The binder covers a surface with three neighbouring parts: a helix bearing aromatic and charged side chains, a proline-rich loop with the strand that leads into it, and a flanking patch of strands and loops. This surface belongs to a DUF4440 domain-containing protein from the FCB group, and the design is a 72-residue helical minibinder.

Target sequence: MRKVYRSAVAAVLLASAAVPASARSQTADAVVRELYDLVTFEAGTTPDWDRVRSLFLDEAVIVLRTSRTANEVMSLDGFIGDWLEFIERANVSETGFEEKILRTVPLEFKDIAHVLVLYEAHIPGSPRPPQQGVDSFSLVRRDGAWLIAAVLNDIPDPQHPVPAVLDPAP

Starting binder: MKKKRTKLYELLFEEVREFLKREGDSYLLRRLEEIYERYGDSELFEEKLDEFLKSFREKYPYETYRNFYRRR

The predicted pose of the binder on its target:
Amino acid sequence: MRKVYRSAVAAVLLASAAVPASARSQTADAVVRELYDLVTFEAGTTPDWDRVRSLFLDEAVIVLRTSRTANEVMSLDGFIGDWLEFIERANVSETGFEEKILRTVPLEFKDIAHVLVLYEAHIPGSPRPPQQGVDSFSLVRRDGAWLIAAVLNDIPDPQHPVPAVLDPAP
Amino acid sequence: MKKKRTKLYELLFEEVREFLKREGDSYLLRRLEEIYERYGDSELFEEKLDEFLKSFREKYPYETYRNFYRRR
């Protein structure tokens, strides 16, 4: 008995190789990482806004730091509209745009989660250096899917540097 | 032969200059204009502007890519 075992083992190994990607899609951290991937796009393309919407509760609240002294509270529609205005005004449809996660700190308990994110934004080819921000995500799991309930954004400055919990571990 | 500067560097120079005027930041505005006067026709212009833009980010950290164009 020689060849049947090799065929069965190969089929099992191929199925096993797909499991890690499936496991990541079942975590709050994976959903948050997908959001940054969706808003990273190549020149000449646009984000899949239907897919972006699918990551959020319909009633989600987004709060963005817009200046040193102000923030803006948005609905999901408002958040997507803010992205569309940026894309137009900065002409990033011609350059692309990058939102790169540098670090996440996820905390999960049953069907609730919090994910703190350090990210870096850059317009490809721009002489402006990459710019860091910190996002705080609150998520709920509903019918087997993690959904973003809230995003709170702020920007580090010299008096308020990136928190140590978001630094890479030595 | 003088190296031709990209349109992106020229547009960004003007956008940052206009921002600094509106902000009333005469010190950084003077430094930015001195870079153009001294290096505007030089191969070093882009390098000097890159260095300046790091200083700009340090002083104006809330002028992110998204916020900078929100006010235009």

All structures and binding outcomes here are computed predictions, with no experiment behind them.

In the starting model, helices 1 and 3 of the binder rest on the target loop around Pro127. Binder helix 4 places Tyr65 among target Phe86, Phe97 and Ile123, while binder Arg66 and Arg70 pair with target Asp82. Binder Tyr62 lies on the flanking patch, beside target Ile155 and Asp157. Each round mutates the best design so far, called the reference, and is judged against it.

## Round 1: position 57

The variant with arginine 57 to serine, in helix 3, is predicted to keep the affinity of the reference. The arginine touches target Pro129 and hydrogen-bonds to the backbone of Pro130. Serine retains only the Pro129 contact, which suggests that the hydrogen bond is dispensable. The reference is unchanged.

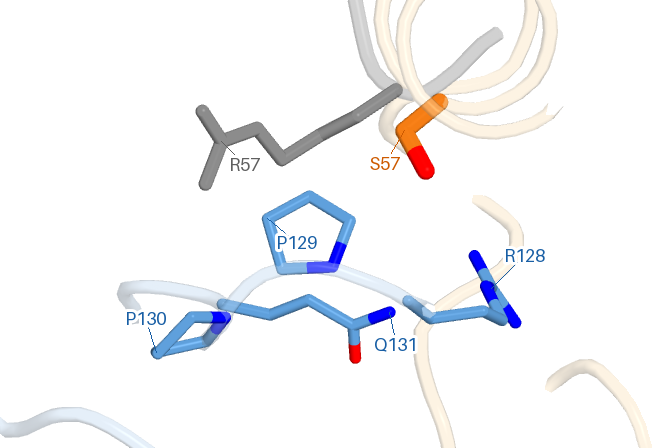
Arginine 57 (gray) to serine (orange), with target Arg128, Pro129, Pro130 and Gln131 in blue. Dashes in these pictures mark polar contacts in a single prediction; the text goes by what most predictions agree on, which may be fewer bonds.

## Round 2: positions 57 and 72

The binder bearing arginine 57 to glutamine and, at the C-terminus, arginine 72 to lysine performs like the reference in the prediction. Gln57 trades the bond to target Pro130 for hydrogen bonds to Arg128 and Gln131. Lys72 reaches target Arg89, whereas the original arginine has no steady partner. These new contacts bring no net benefit, and neither mutation is kept.

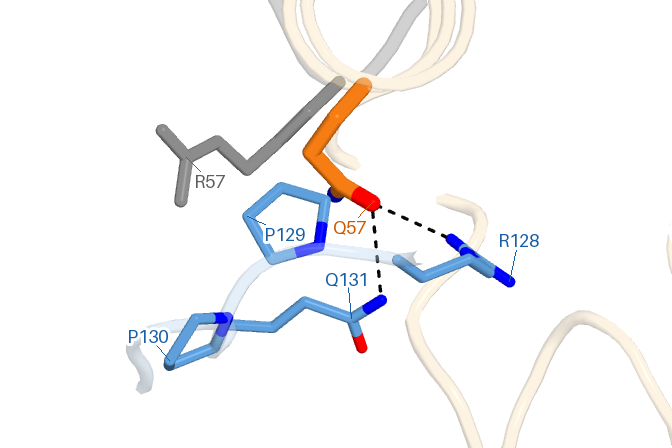
Arginine 57 to glutamine, beside target Arg128 to Gln131.

## Round 3: positions 64 and 65

With threonine 64 to aspartate and tyrosine 65 to glutamine, predicted association is strongly disfavored relative to the reference. Thr64, in the loop before helix 4, touches target Ile155, and Tyr65 nestles among target Phe86, Phe97, Ala121 and Ile123. The variant cannot be placed reliably and is dropped. Polar replacements probably suit these nonpolar neighbours poorly, though their effects cannot be separated.

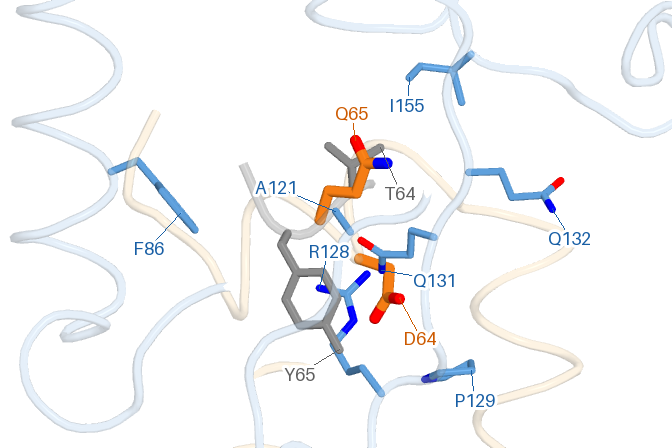
Threonine 64 to aspartate and tyrosine 65 to glutamine, laid onto the earlier pose near target Phe86, Ala121 and Ile155.

## Round 4: position 70

For arginine 70 to glutamine, just past helix 4, modelled binding is weaker than that of the reference. The arginine touches target Thr66 and forms a salt bridge with Asp82. Glutamine hydrogen-bonds to that aspartate and reaches target Glu85 and Arg89, but these contacts apparently cannot replace a charge pair. Arg70 stays.

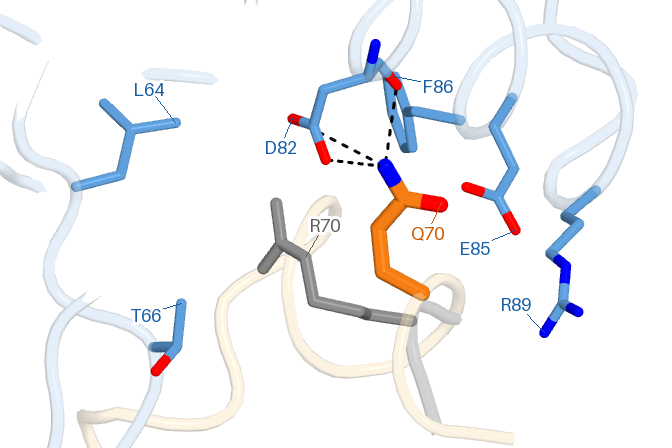
Arginine 70 to glutamine, with target Thr66, Asp82, Glu85 and Arg89.

## Round 5: position 69

Mutating tyrosine 69 to phenylalanine, in helix 4, reduces predicted affinity. The tyrosine lies against target Arg89 and Ala90. Phenylalanine keeps those contacts, adds target Phe86 and bonds to Arg89 through its own backbone. The contacts therefore do not explain why removing the hydroxyl hurts. The mutation is discarded.

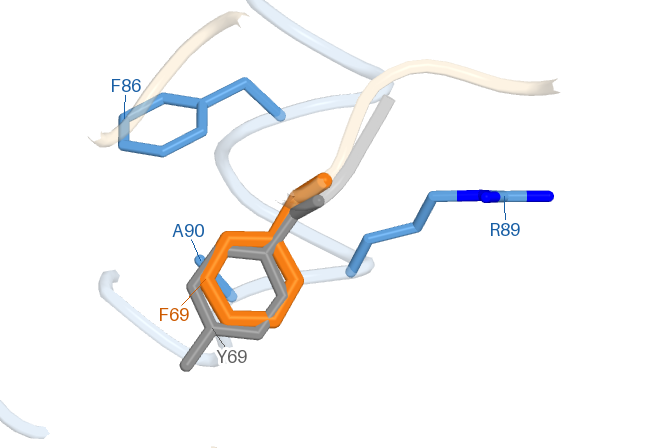
Tyrosine 69 to phenylalanine, with target Phe86, Arg89 and Ala90.

## Round 6: position 59

With lysine 59 to arginine, in helix 3, the interface is expected to become neither stronger nor weaker. The lysine only grazes target Arg68, and the arginine finds no lasting partner. A swap that preserves charge at the rim plausibly has little to alter. The reference stands.

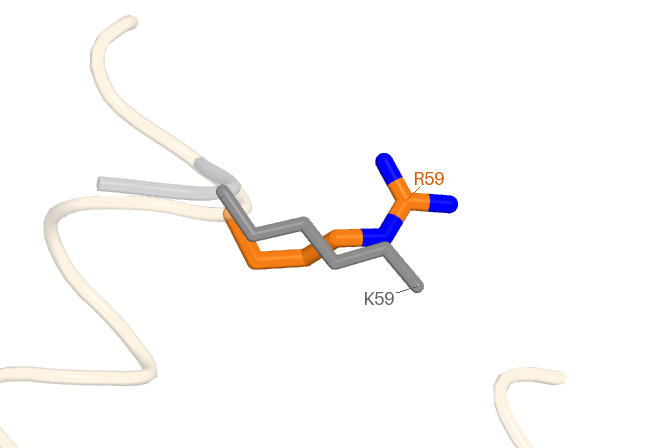
Lysine 59 to arginine, with no target residue close enough to draw.

## Round 7: position 69

The variant with tyrosine 69 to histidine is predicted to lose much of its affinity and is rejected. Its placement is too uncertain to say what becomes of the contacts with target Arg89 and Ala90. Histidine has a smaller, more polar ring. Since phenylalanine also falls short, the position seems to prefer tyrosine's ring and hydroxyl together.

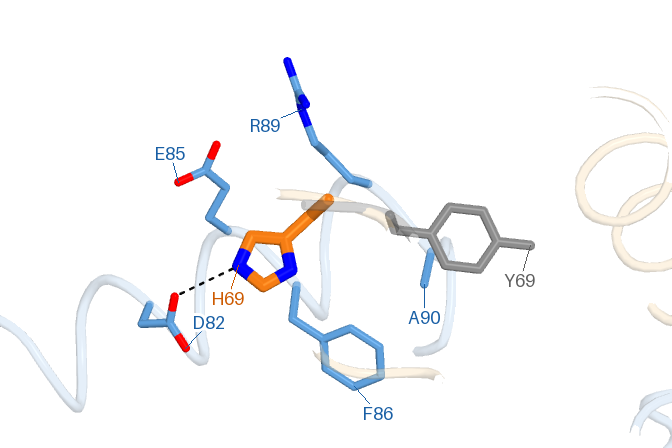
Tyrosine 69 to histidine, near target Phe86, Arg89 and Ala90.

## Round 8: positions 53 and 71

The binder bearing leucine 53 to methionine, in helix 3, and arginine 71 to glutamate, in the tail, outperforms the reference in the prediction. Methionine touches target Pro127 and Arg128, as leucine does. Arg71 has no steady contact, but Glu71 forms a salt bridge with target Arg89. Elsewhere, binder Leu8 gains target Thr95 and binder Leu49 gains target Pro127. The new charge pair is a plausible cause, although neither mutation is tested alone. Both enter the new reference.

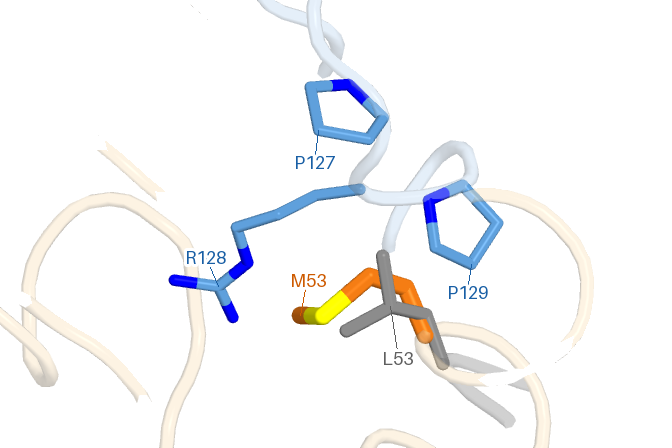
Leucine 53 to methionine, with target Pro127, Arg128 and Pro129.

## Round 9: position 66

For the binder carrying arginine 66 to tyrosine, in helix 4, computed association is strongly disfavored. The arginine lies along target Trp83 and Phe86 while pairing with Asp82. Tyrosine keeps those aromatic neighbours, adds target Phe97 and Ala121 and hydrogen-bonds to Glu99, but gives up the salt bridge. As at position 70, charge seems to matter more than broader contact. Arg66 stays.

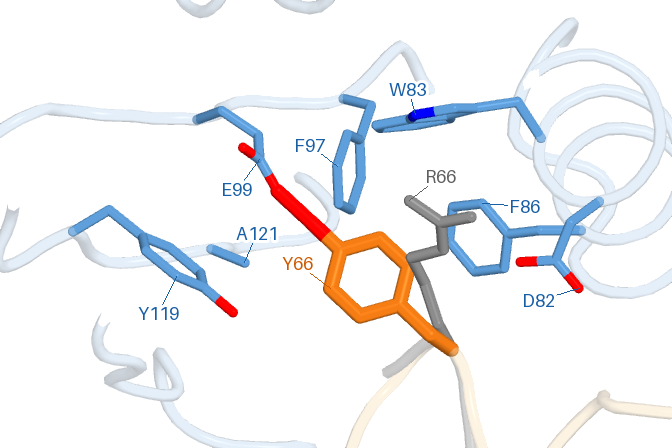
Arginine 66 to tyrosine, with target Asp82, Trp83, Phe86 and Glu99.

## Round 10: position 65

For tyrosine 65 to proline, predicted binding is far weaker than that of the reference. Tyrosine spans the target's helix, strand and loop, combining nonpolar contact with hydrogen bonds. Proline touches only target Ile123, presumably because its compact ring cannot fill the space. This discarded variant isolates the importance of Tyr65.

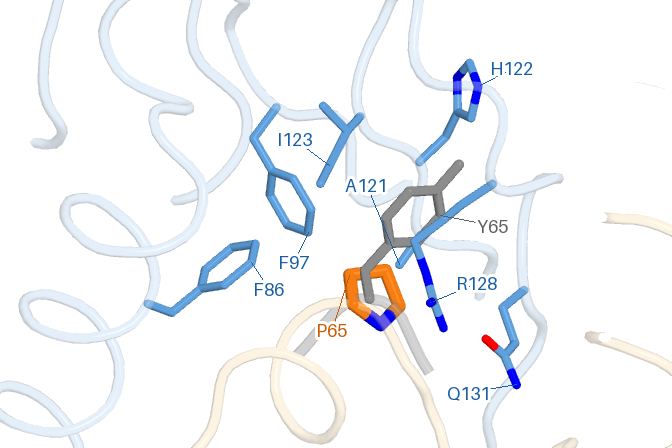
Tyrosine 65 to proline, among target Phe86, Phe97, Ile123 and Arg128.

## Round 11: positions 71 and 72

Mutating glutamate 71 to alanine and arginine 72 to tryptophan sharply reduces predicted affinity. In the reference, Glu71 pairs with target Arg89 and Arg72 just brushes target Thr66. The variant has no dependable bound model. Alanine cannot form the salt bridge, but the bulky tryptophan may also interfere. Neither is kept.

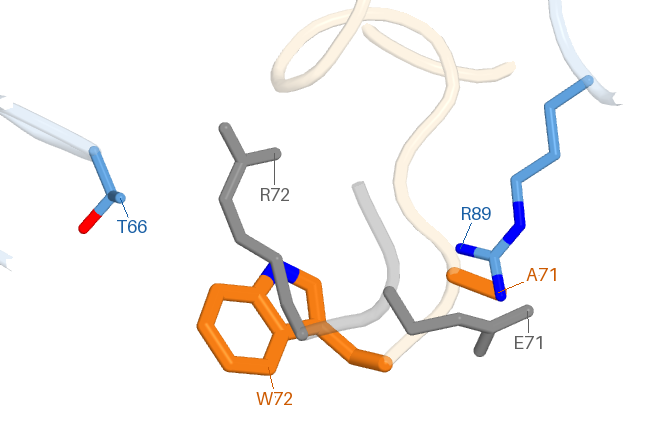
Glutamate 71 to alanine and arginine 72 to tryptophan, laid onto the earlier pose with target Thr66 and Arg89.

## Round 12: positions 57 and 63

With arginine 57 to isoleucine and glutamate 63 to histidine, the interface is expected to become much weaker. Arg57 bonds to target Pro130, and the backbone of loop residue Glu63 bonds to target Arg128. How the variant docks is uncertain. Position 57 tolerates serine and glutamine, so losing arginine is an unlikely explanation by itself. Branched isoleucine in a helix, the new histidine, or both may be responsible. The reference stands.

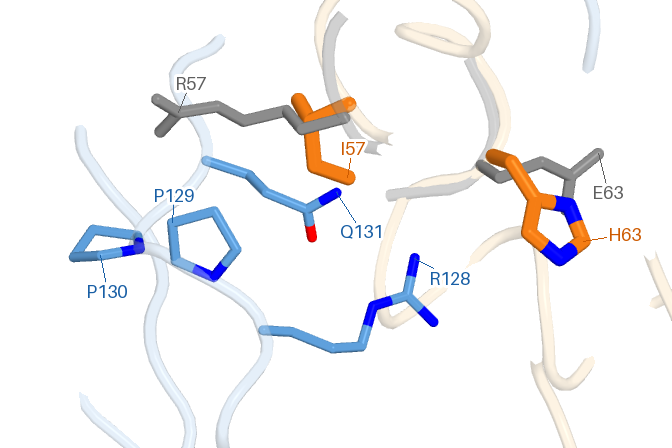
Arginine 57 to isoleucine and glutamate 63 to histidine, beside target Arg128 to Gln131.

## Round 13: positions 62 and 70

The variant with tyrosine 62 to arginine and arginine 70 to alanine is predicted to lose a great deal of affinity. Loop residue Tyr62 covers target Arg65, Ser67, Arg68 and Ile155 and hydrogen-bonds to Asp157. No trustworthy pose emerges for the variant. Arg62 could be repelled by the target's arginines, while Ala70 cannot pair with target Asp82. Both mutations are dropped.

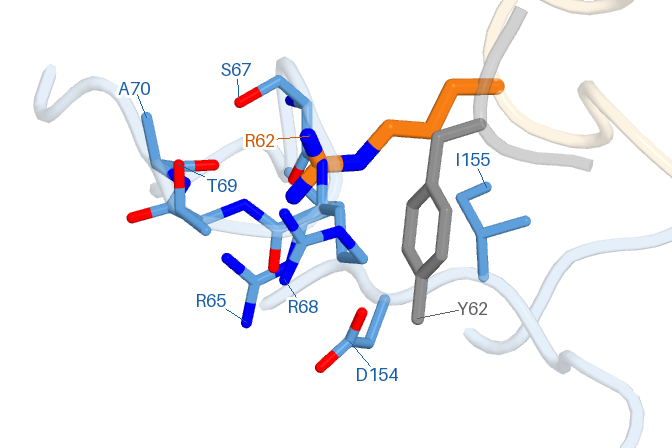
Tyrosine 62 to arginine, laid onto the earlier pose near target Arg65, Ser67, Arg68 and Ile155.

## Round 14: position 50

The binder bearing aspartate 50 to serine, in helix 3, is predicted to outperform the reference. Aspartate scarcely reaches target Pro127, whereas serine settles against it. Meanwhile, binder Phe68 loses contact with target Arg128. A small neutral side chain may sit more comfortably beside the proline ring than a carboxylate, which prefers water. Ser50 joins the reference.

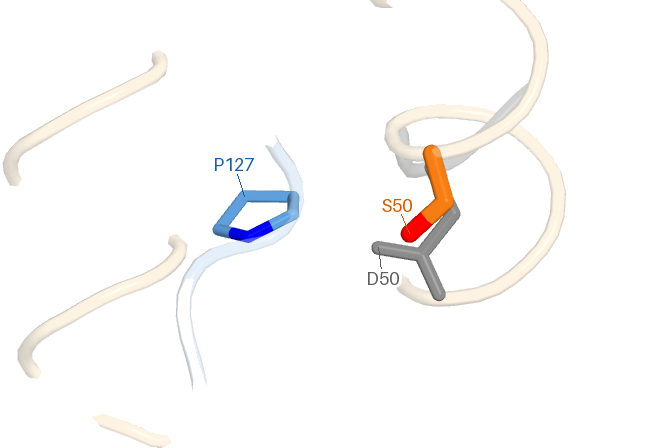
Aspartate 50 to serine, beside target Pro127.

## Round 15: position 12

For the binder carrying leucine 12 to histidine, in helix 1, computed association is favored over the reference. Leucine touches target Pro127 and Arg128. Histidine keeps Pro127, leaves Arg128, reaches target Ile123 and hydrogen-bonds to Ser126. Binder Tyr9 and Tyr65 also meet that serine, and binder Phe68 regains target Arg128, although Ser50 slips off target Pro127. A ring that offers both a flat face and hydrogen bonding seems suited to this partly polar loop. His12 is carried forward.

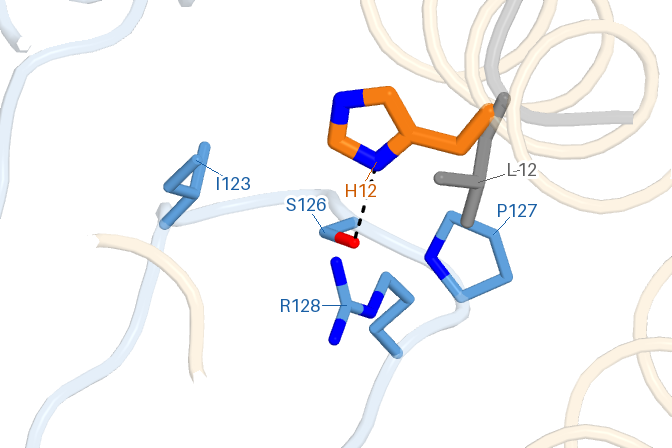
Leucine 12 to histidine, with target Ile123, Ser126, Pro127 and Arg128.

## Round 16: positions 9 and 70

For tyrosine 9 to methionine, in helix 1, with arginine 70 to alanine, modelled binding is far weaker than that of the reference. Tyr9 rests on target Ser126 and Pro127, and Arg70 pairs with target Asp82. Neither replacement holds a steady contact, and binder Arg66 also leaves target Trp83 and Phe86. Either mutation could drive the loss, and neither is kept.

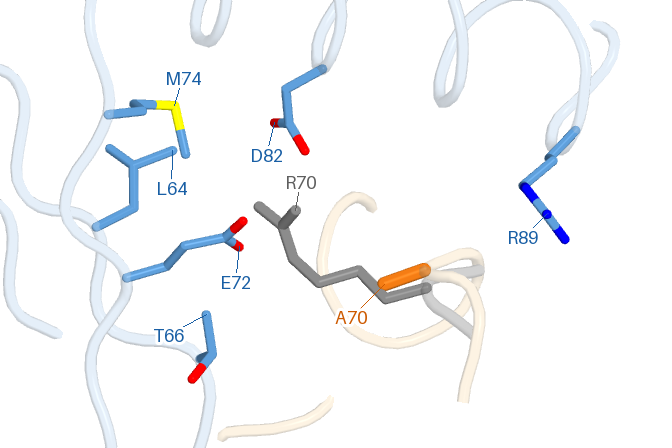
Arginine 70 to alanine, with target Thr66, Asp82 and Arg89.

## Round 17: positions 65 and 67

Mutating tyrosine 65 to isoleucine and asparagine 67 to histidine, both in helix 4, greatly reduces predicted affinity. Ile65 retains only target Phe86, Ile123 and Arg128, without the tyrosine's hydrogen bonds. His67 preserves the bond to the backbone of target Arg65 but loses Thr66, and binder His12 loses its bond to target Ser126. Isoleucine may be too short here, though histidine could share the blame. The reference stands.

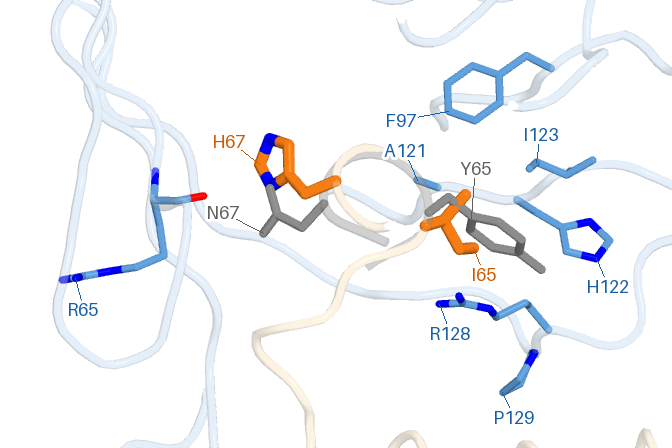
Tyrosine 65 to isoleucine and asparagine 67 to histidine, with target Arg65, Phe97, Ile123 and Arg128.

## Round 18: positions 49 and 65

With leucine 49 to lysine, in helix 3, and tyrosine 65 to isoleucine, the interface is expected to become far weaker. Lysine gives up the leucine's contact with target Pro127. Ile65 touches target Phe86 and Ile123 and keeps a backbone bond to Gln131, but again misses Phe97, Ala121 and His122. The repeated loss casts suspicion on isoleucine without isolating it. Neither mutation is kept.

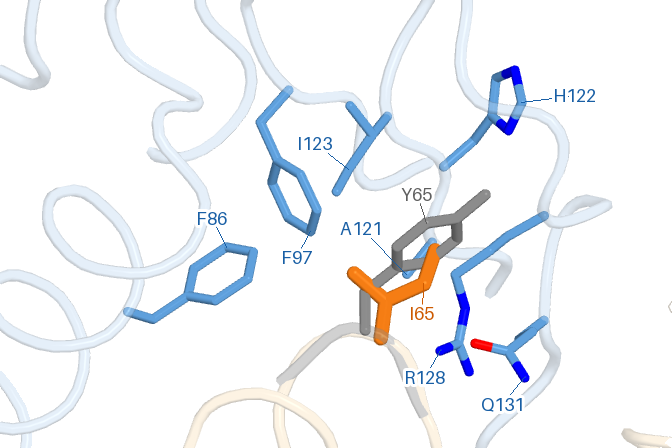
Tyrosine 65 to isoleucine, among target Phe86, Phe97, Ile123 and Gln131.

## What the predictions favor

The best design is the reference from round 15. It carries leucine 12 to histidine, aspartate 50 to serine, leucine 53 to methionine and arginine 71 to glutamate. Its interface is modelled with confidence, and it is predicted to bind far better than the starting binder.

Final binder: MKKKRTKLYELHFEEVREFLKREGDSYLLRRLEEIYERYGDSELFEEKLSEFMKSFREKYPYETYRNFYRER

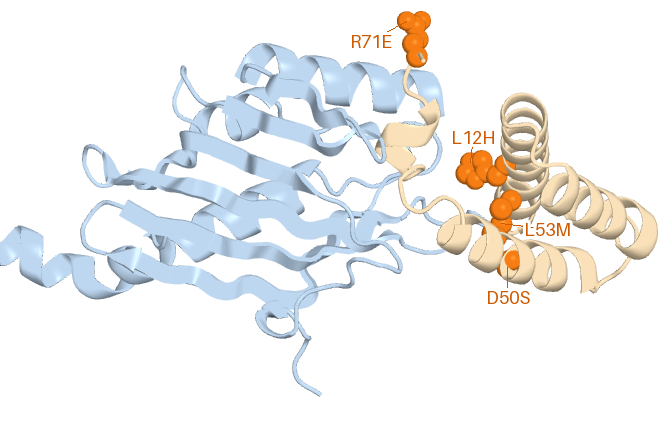
The final complex, with the target in pale blue, the binder in pale orange and the side chains that differ from the start as orange spheres.

The predictions favor an interface built around binder helix 4. Position 65 calls for a large ring that can also hydrogen-bond, with tyrosine reaching from target Phe86 and Phe97 to the proline-rich loop. Tyrosine is also preferred at 69, for reasons the contacts leave open. Along the target helix, the models favor complementary charges: arginines at binder 66 and 70 facing target Asp82, and probably glutamate at 71 facing target Arg89.

Against the target loop around Ser126 and Pro127, the predictions favor histidine at binder 12 and a small neutral serine at 50. Binder Tyr9, Leu49 and Met53 also line this loop, and Tyr62 covers the flanking patch, but the evidence for these comes only from paired mutations. Binder 57 tolerates serine or glutamine, and 59 accepts arginine.

The changes to avoid, by these predictions, are shrinking binder Tyr65, exchanging Tyr69 for phenylalanine or histidine, and removing either positive charge beside target Asp82, even when the replacement touches more of the target.